# Fitting a nanobody to a basic surface of a GNAT acetyltransferase

A surface rich in arginine, lysine and histidine poses a mixed chemical problem: its polar groups need partners to replace the water they give up, while the carbon around them needs close packing. The site on this GNAT superfamily N-acetyltransferase from Niveibacterium was such a surface, assembled from helices, strands and loops, with hydrophobic residues scattered among the charges.

Target sequence: MLHIRLMTPGDLDPVFDLQCRAHTPDYHESRAALASRFERGRQSCFVAELGHRAVAYLLAHPWAGPPPILHHALPKLVMPDHLFLHDLAVLPEARGAGAAAALISALEKHCRRAGFGEIRLVALVDAVSFWQRRGWKPLGGVTLDRSYGVGARLKTRAVGG

Starting nanobody (VHH) sequence: QVQLVESGGGLVQAGGSLRLSCAASGFTIKDYNPYWYRQAPGKEREWVAAILPLYGIARYADSVKGRFTISRDNAKNTVYLQMNSLKPEDTAVYYCNVEDFRRYWNAKEYWGQGTQVTVSA

Predicted structure:
């Protein structure tokens, strides 16, 4: 049975390990970079469990302005006006169980209740259609930092309303 | 017995101020996200404000920004809404609501009974 719960500080090590198993090396961030996003997003980071085992996570945090630089600790937050979805990862062996959709749904509920109005993310080239099918639309007029790689696209979705 | 009880509503002239209180009993408000909602006659309930304790911020609907302030006092187990520069459009029943921020599936949620705010022209 799939359960979604709020991420806690005790989840940092398991999430760091899960990142390494779910993503290619170019996108492995340091524990400090992940911890920085968790600390900013204490109410918007989630873990999906299957049979009491963590199989997926979502890291998101309040934000303002252009997407943050990958791999770096987040700077001071000034007047957030949206949620930024930093990372969504599912263990390869757990894919197809609905974990990604459930994690996204939890974030959307939080976005609505917290009154942020939208969720932004940077879609890597291979993920553009995944996010488009879920209602994320291109957001122009912003230059992405080079840390996101070639072909990455800033996207946004209005929530609530 | 778990309860949220709002108080502090009433009749006030436009431009005036009111302070709503929402006292919790039977649970500790510290572990919850506090919210205020309102519902005008013939309209749907609308979100007004939230405290997000683990972020350390408060959020407001555009229609009330700069005029309303949500706050809480954990020692008194109470949530407040300070309403300044009131307008006739603010006339509504105001509801206090709290949601457990530690769970996301099947989160515990409590609602108050509501308190009437009427702003005369």
């Amino acid at each position: 049975m799939l359960h979604i719960r709020l991420m806690t500080p005790g989840d940092l090590d398991p999430v760091f390990d899960l990142q390494c198993r779910a993503h290619t090396p170019d996108y492995h961030e340091s524990r400090a970079a992940l911890a920085s996003r968790f600390e900013r997003g204490r109410q918007s980071c989630f873990v999906a469990e299957l049979g009491h085992r963590a199989v997926a996570y979502l890291l998101a945090h309040p934000w303002a302005g252009p997407p943050p630089i990958l791999h770096h600790a987040l700077p001071k937050l000034v007047m957030p006006d949206h949620l930024f979805l930093h990372d969504l990862a599912v263990l390869p062996e757990a894919r197809g169980a609905g974990a990604a959709a459930a994690l996204i749904s939890a974030l959307e509920k939080h976005c609505r209740r917290a009154g942020f109005g939208e969720i932004r993310l940077v879609a890597l080239v291979d993920a553009v259609s995944f996010w488009q099918r879920r209602g994320w639309k291109p957001l122009g007029g912003v230059t992405l930092d080079r840390s996101y790689g070639v072909g990455a696209r800033l996207k946004t979705r209005a929530v609530g309303g | 017995q778990v309860q949220l009880v709002e108080s502090g509503g009433g009749l006030v002239q436009a431009g005036g101020s009111l302070r709503l209180s929402c006292a919790a009993s039977g649970f500790t408000i510290k572990d919850y996200n506090p919210y205020w909602y309102r519902q005008a006659p013939g309209k749907e309930r609308e979100w007004v404000a939230a405290i997000l304790p683990l972020y350390g911020i408060a959020r407001y609907a555009d229609s009330v920004k700069g005029r309303f302030t949500i706050s809480r006092d954990n020692a008194k187990n109470t949530v407040y809404l300070q309403m300044n520069s009131l307008k006739p459009e603010d006339t509504a029943v105001y509801y206090c609501n709290v949601e457990d921020f530690r769970r996301y599936w099947n989160a515990k949620e409590y609602w108050g009974q509501g308190t009437q705010v009427t702003v005369s022209a």

The structures and binding outcomes described here were all predicted, with no experimental measurements behind them. Residues are numbered sequentially along each chain rather than by an antibody convention.

In the starting model, the nanobody's CDR2 lay against the target loops around Gln43 and Phe116. Side chains from CDR1, CDR3 and the framework surrounded the target's helical Arg113, and CDR3 reached the strand carrying Ile4. Each variant made one substitution in the nanobody and was compared with the parent sequence, meaning the best design up to that point.

## 1. Tyrosine 35 to leucine

Changing tyrosine 35 to leucine in CDR1 left predicted binding about the same. Leucine packed against the target's Arg113 as the ring had, suggesting that aliphatic carbon could do this job. Neighbouring contacts shifted: the nanobody's Tyr37 lost its hydrogen bond to Arg113 while its Val98 backbone gained one, and its Glu99 lost a salt bridge to the target's Lys109. The parent sequence was kept.

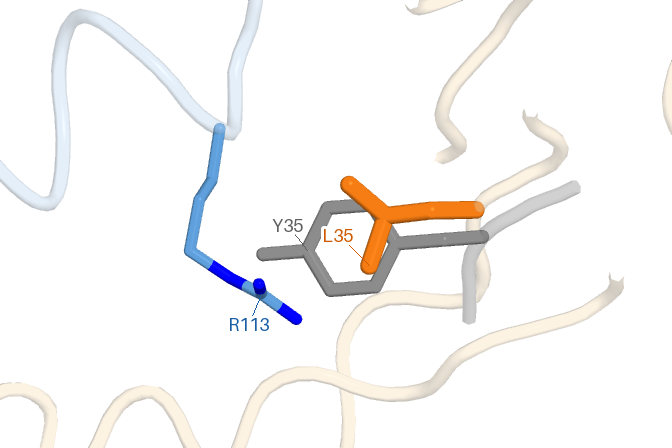
Tyrosine 35 to leucine beside target Arg113, with the old side chain in gray, the new one in orange and the target in blue. In every panel, a dashed line is a polar contact in that particular model; the text counts only contacts that most of the models share.

## 2. Tyrosine 55 to aspartate

With tyrosine 55 changed to aspartate in CDR2, computed binding fell sharply. The tyrosine had packed against the target's Gly41, Gln43, Pro62, His110 and Phe116 and hydrogen-bonded to Ser44 and His110. The variant had no reliable docked position, but a short carboxylate could hardly be expected to fill that space.

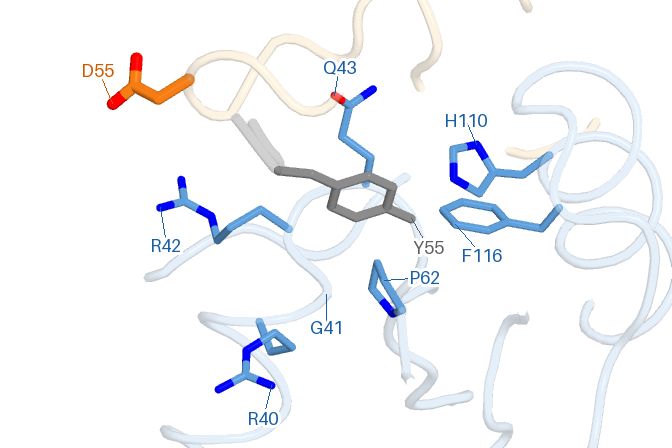
Tyrosine 55 to aspartate, laid onto the earlier pose, with target Gln43, Pro62, His110 and Phe116.

## 3. Tyrosine 55 to arginine

Substituting tyrosine 55 with arginine was predicted to weaken binding greatly, and the placement of the nanobody was again uncertain. Arginine offered length and hydrogen-bond donors, but a flexible, charged chain was probably a poor replacement for a ring seated against the target's Pro62 and Phe116.

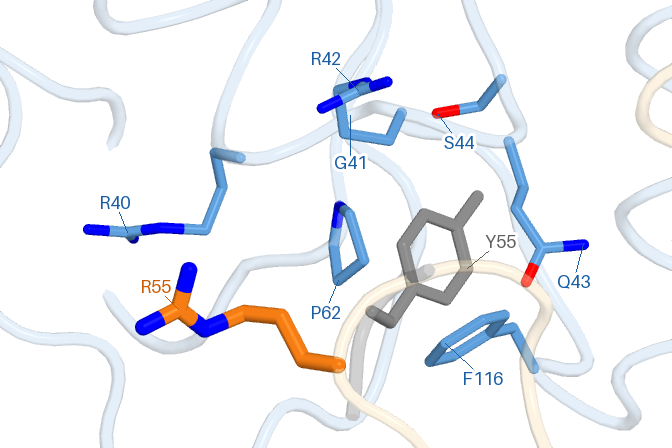
Tyrosine 55 to arginine, laid onto the earlier pose, with target Gln43, Ser44, Pro62 and Phe116.

## 4. Tyrosine 55 to tryptophan

Tyrosine 55 to tryptophan also gave much lower predicted affinity. No trustworthy binding mode emerged, even though the side chain remained aromatic. Indole is bulkier and lacks the phenolic hydroxyl, so I inferred that the pocket by the target's Ser44 and His110 needed tyrosine's particular shape and bonding geometry. Tyr55 stayed.

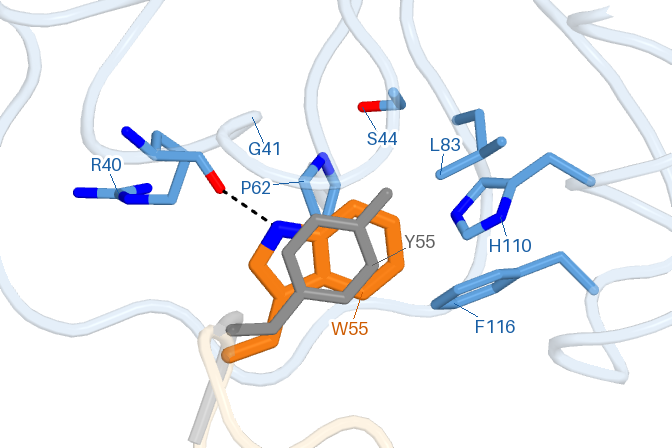
Tyrosine 55 to tryptophan, with target Gly41, Ser44, Pro62, His110 and Phe116.

## 5. Arginine 59 to phenylalanine

The predicted effect of arginine 59 to phenylalanine, in CDR2, was strongly negative. Arginine had hydrogen-bonded to the backbone of the target's Pro80 and Gly115 while packing on Ala114 and Phe116. Phenylalanine has no side-chain donors for backbone carbonyls, which may explain why the complex could no longer be modelled with confidence.

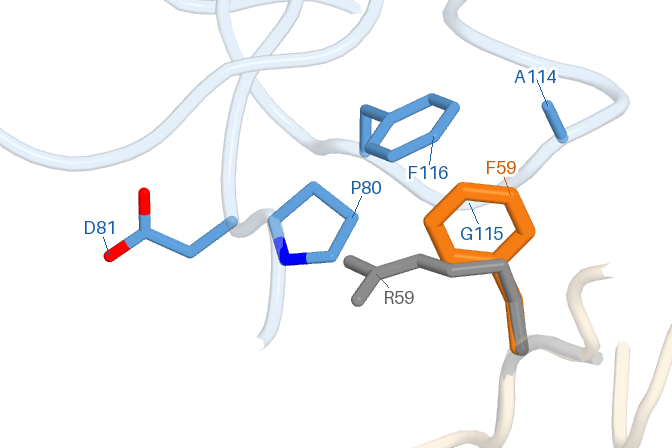
Arginine 59 to phenylalanine, laid onto the earlier pose, with target Pro80, Ala114, Gly115 and Phe116.

## 6. Alanine 50 to asparagine

Changing alanine 50 to asparagine in CDR2 made predicted binding far weaker, with no well-defined pose. The alanine had only grazed the target's Arg113, so lost contacts explained little. A larger, polar side chain may have crowded the residues gathered around that arginine.

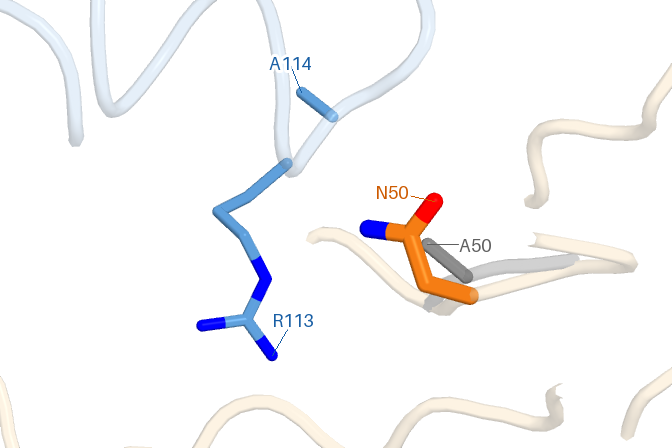
Alanine 50 to asparagine, laid onto the earlier pose, with target Arg113 and Ala114.

## 7. Tyrosine 35 to lysine

Computed binding went down steeply when tyrosine 35 became lysine, and the docking was unreliable. Both tyrosine and leucine had packed against the target's Arg113 from this position. Lysine would have brought a positive charge up to the guanidinium, making repulsion a likely cause.

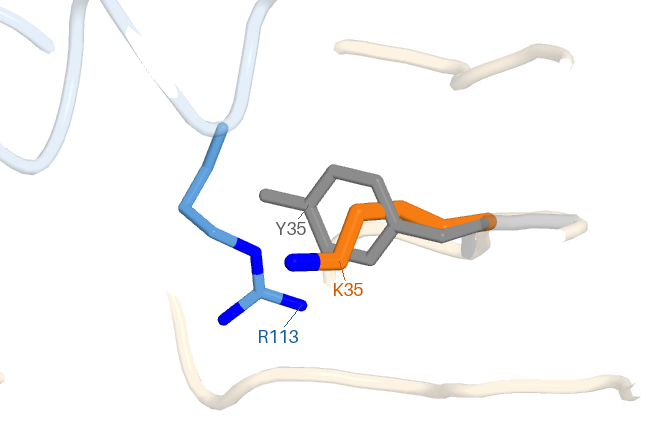
Tyrosine 35 to lysine, laid onto the earlier pose, with target Arg113.

## 8. Asparagine 97 to arginine

Asparagine 97 to arginine, at the base of CDR3, lowered predicted affinity severely. The small neutral amide had hydrogen-bonded to the target's Arg113; the variant yielded no dependable complex. Extra bulk and a like charge probably both counted against it. The starting design remained the parent sequence.

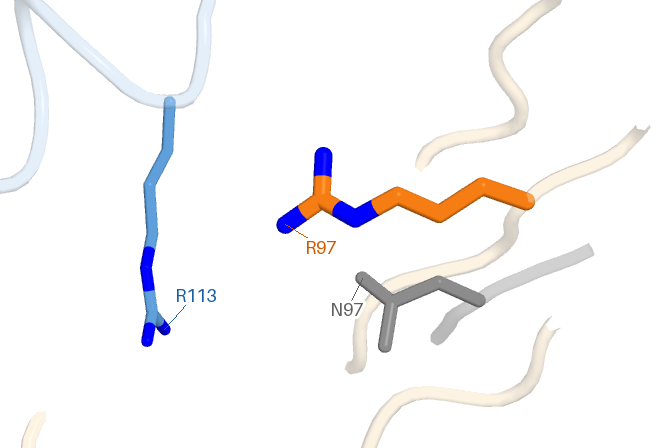
Asparagine 97 to arginine, with target Arg113.

## 9. Leucine 52 to aspartate

For leucine 52 to aspartate in CDR2, the predicted effect was large and negative. Leucine had rested on the target's Ala114, whereas the variant found no convincing pose. A carboxylate there would presumably have shed water only to face a methyl group, however basic the wider surface was.

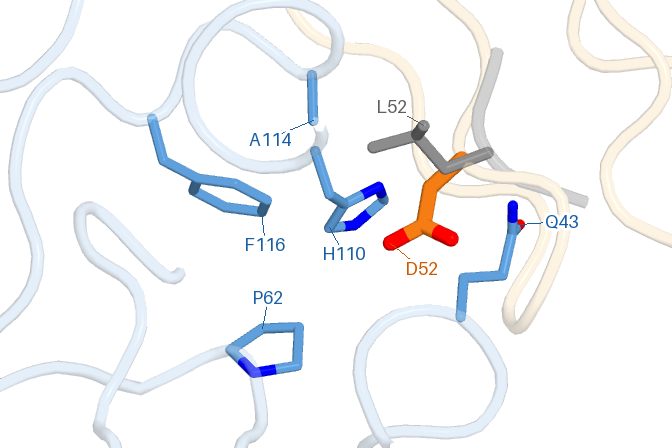
Leucine 52 to aspartate, laid onto the earlier pose, with target His110, Ala114 and Phe116.

## 10. Tryptophan 105 to aspartate

Replacing tryptophan 105 with aspartate in CDR3 was predicted to strengthen binding. Tryptophan had packed on the target's Ile4, and aspartate instead hydrogen-bonded to His3 on the same strand. A directed polar contact apparently suited this edge of the site better than a large hydrophobic ring. This variant became the parent sequence.

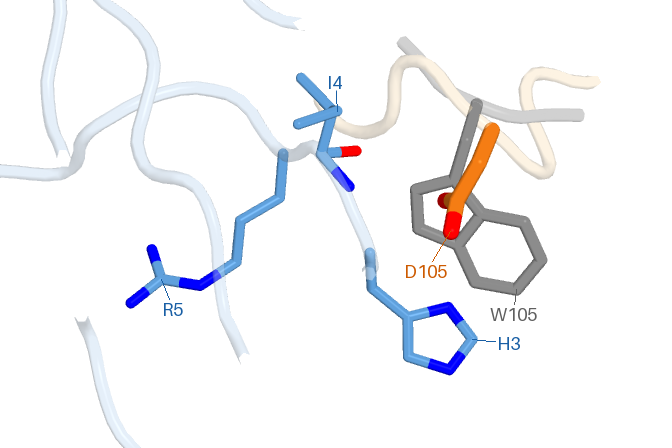
Tryptophan 105 to aspartate, with target His3, Ile4 and Arg5.

## 11. Leucine 52 to phenylalanine

Predicted binding was weaker after leucine 52 was changed to phenylalanine. In the new parent sequence, leucine packed on the target's Ala114 and Phe116. The ring kept Ala114 but traded Phe116 for Gln43 and His110, and the nanobody's Arg59 lost its packing on Ala114. Together with the aspartate result, this suggested a need for a nonpolar side chain of moderate size, and leucine was retained.

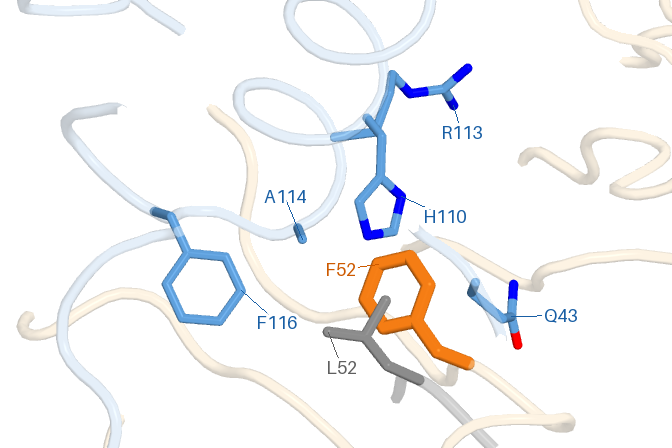
Leucine 52 to phenylalanine, with target Gln43, His110, Ala114 and Phe116.

## 12. Phenylalanine 101 to tyrosine

Phenylalanine 101 to tyrosine in CDR3 made little difference to predicted affinity. Either ring packed against the target's Gln43, and the added hydroxyl found no partner on the target. The substitution was not carried forward.

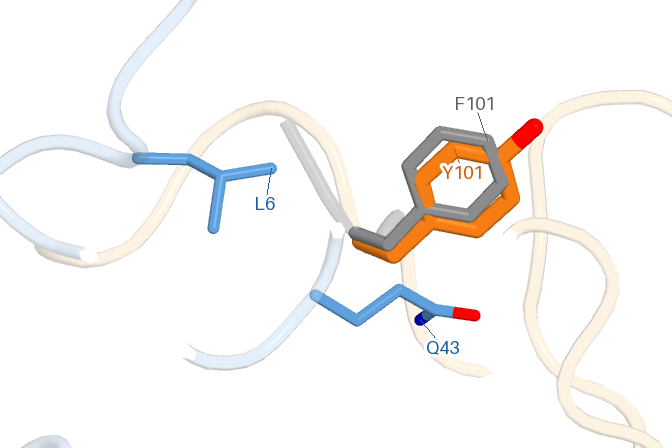
Phenylalanine 101 to tyrosine, with target Leu6 and Gln43.

## 13. Proline 53 to serine

When proline 53 in CDR2 became serine, computed binding went down. Proline had made only glancing contact with the target's Gln43, whereas the serine backbone hydrogen-bonded to it, and the nanobody's Glu99 gained packing on the target's Arg113. These added contacts did not explain the decline, and proline stayed.

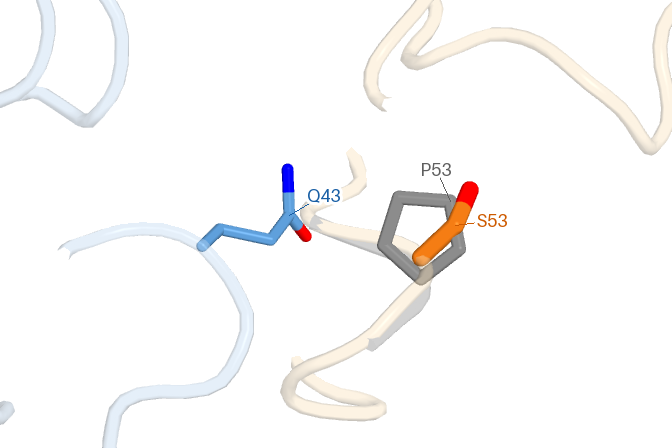
Proline 53 to serine, with target Gln43.

## 14. Leucine 54 to tyrosine

Leucine 54 to tyrosine, also in CDR2, was predicted to weaken binding. Tyrosine still packed on the target's Arg42 and Gln43, but the backbone hydrogen bond from position 54 to Gln43 disappeared, as did the packing of framework Trp47 on the target's Ala114. The larger ring may have changed how the nanobody sat, and it was not adopted.

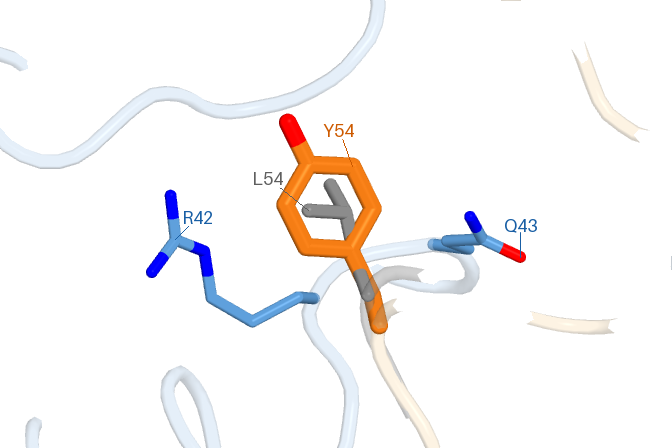
Leucine 54 to tyrosine, with target Arg42 and Gln43.

## 15. Proline 53 to leucine

With proline 53 changed to leucine, predicted binding was essentially unchanged. The leucine backbone gained a hydrogen bond to the target's Gln43, while the nanobody's Asn33 lost its own. Serine had made the same new bond and fared worse, so nonpolar character may have mattered more here than proline's rigidity. The parent sequence stood.

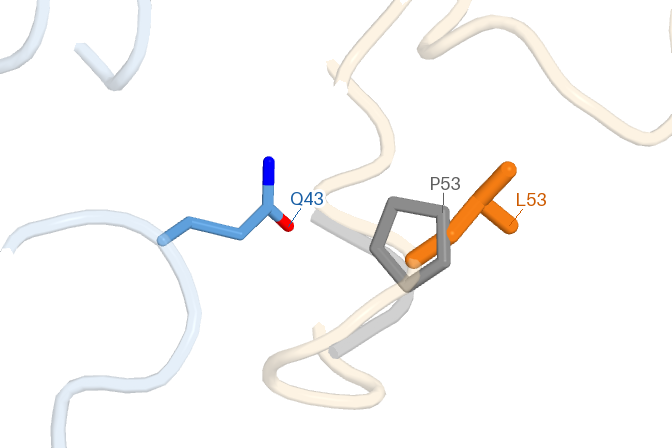
Proline 53 to leucine, with target Gln43.

## 16. Arginine 102 to alanine

Trimming arginine 102 to alanine in CDR3 sent computed binding up. Arginine had scarcely reached the target's Leu6, but alanine formed a main-chain to main-chain hydrogen bond with it. Removing a long, charged side chain plausibly let the loop approach the strand. Ala102 joined Asp105 in the parent sequence.

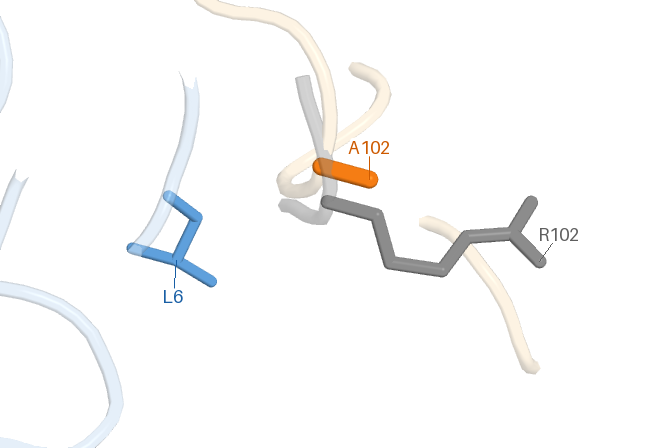
Arginine 102 to alanine, with target Leu6.

## 17. Aspartate 105 to glutamate

Predicted affinity was higher when aspartate 105 was lengthened to glutamate. In their respective models, both acids packed on the target's His3 and Ile4 and hydrogen-bonded to His3 and the Ile4 backbone.

The differences lay elsewhere. The nanobody's Leu52 and Ile57 gained packing on the target's Phe116, and its Phe101 on Gln43, while Leu54 lost its backbone bond to Gln43 and Tyr104 its contact with Lys109. The extra methylene may have let the nanobody settle differently while keeping hold of the strand. Glu105 was carried forward.

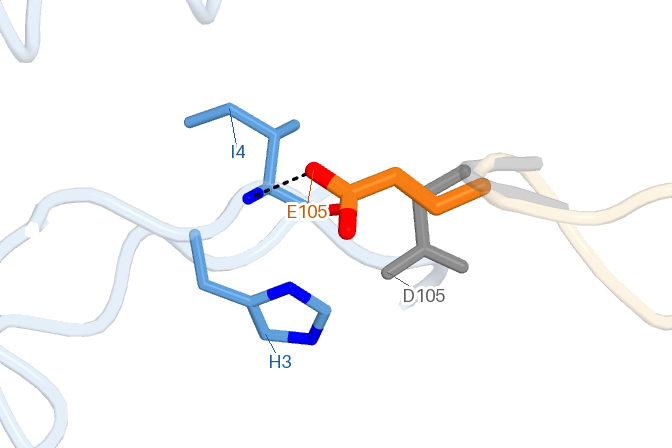
Aspartate 105 to glutamate, with the old binder laid onto the new pose, beside target His3 and Ile4.

## 18. Arginine 103 to asparagine

Arginine 103 to asparagine in CDR3 made predicted binding much weaker. Arginine had merely brushed the target's Leu6, and asparagine made no persistent contact with the target. So small a change in contacts did not account for the loss; the arginine may have supported the loop's conformation. It was retained.

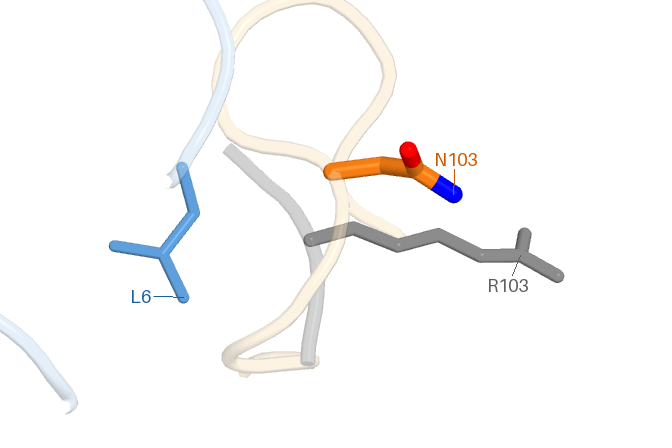
Arginine 103 to asparagine, with target Leu6.

## The resulting design

The best design was variant 17, which differed from the start by arginine 102 to alanine and tryptophan 105 to glutamate. Its predicted binding was far stronger than that of the starting nanobody, and its interface was modelled with confidence.

Final sequence: QVQLVESGGGLVQAGGSLRLSCAASGFTIKDYNPYWYRQAPGKEREWVAAILPLYGIARYADSVKGRFTISRDNAKNTVYLQMNSLKPEDTAVYYCNVEDFARYENAKEYWGQGTQVTVSA

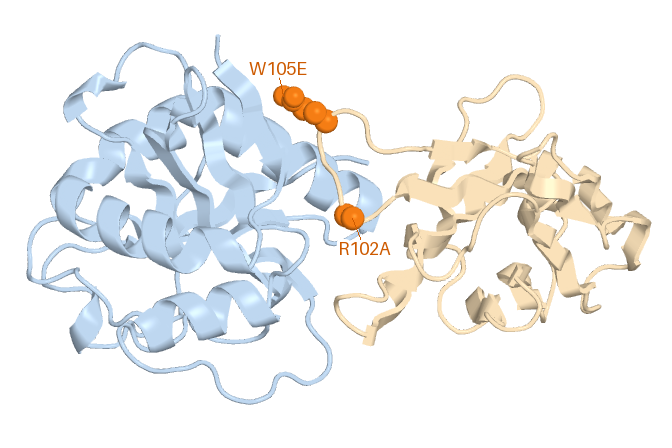
The whole final complex, with the target in pale blue, the nanobody in pale orange and the substituted side chains as orange spheres.

## What this target wants from a binder

The predictions favored a tyrosine at binder position 55, packed among the target's Pro62, His110 and Phe116 and hydrogen-bonded to Ser44 and His110. Nearby they favored leucines at 52 and 54, a nonpolar residue at 53, and an arginine at 59 to reach the target's backbone.

The target's Arg113 was the other focus, held in the model by hydrogen bonds from the binder's Tyr37, Trp47 and Asn97, salt bridges from Glu99 and Glu109, and neutral packing from position 35. Of these, only 35 and 97 were varied. Along the target strand from His3 to Leu6, the predictions favored a small residue at binder position 102, arginine at 103 and an acid, preferably glutamate, at 105.

They argued against positive charge beside Arg113, against acids at the binder's packing positions 52 and 55, and against extra bulk at 50, 52, 54 and 55. Even on this basic surface, an added carboxylate was predicted to help only where it found a specific hydrogen-bond partner.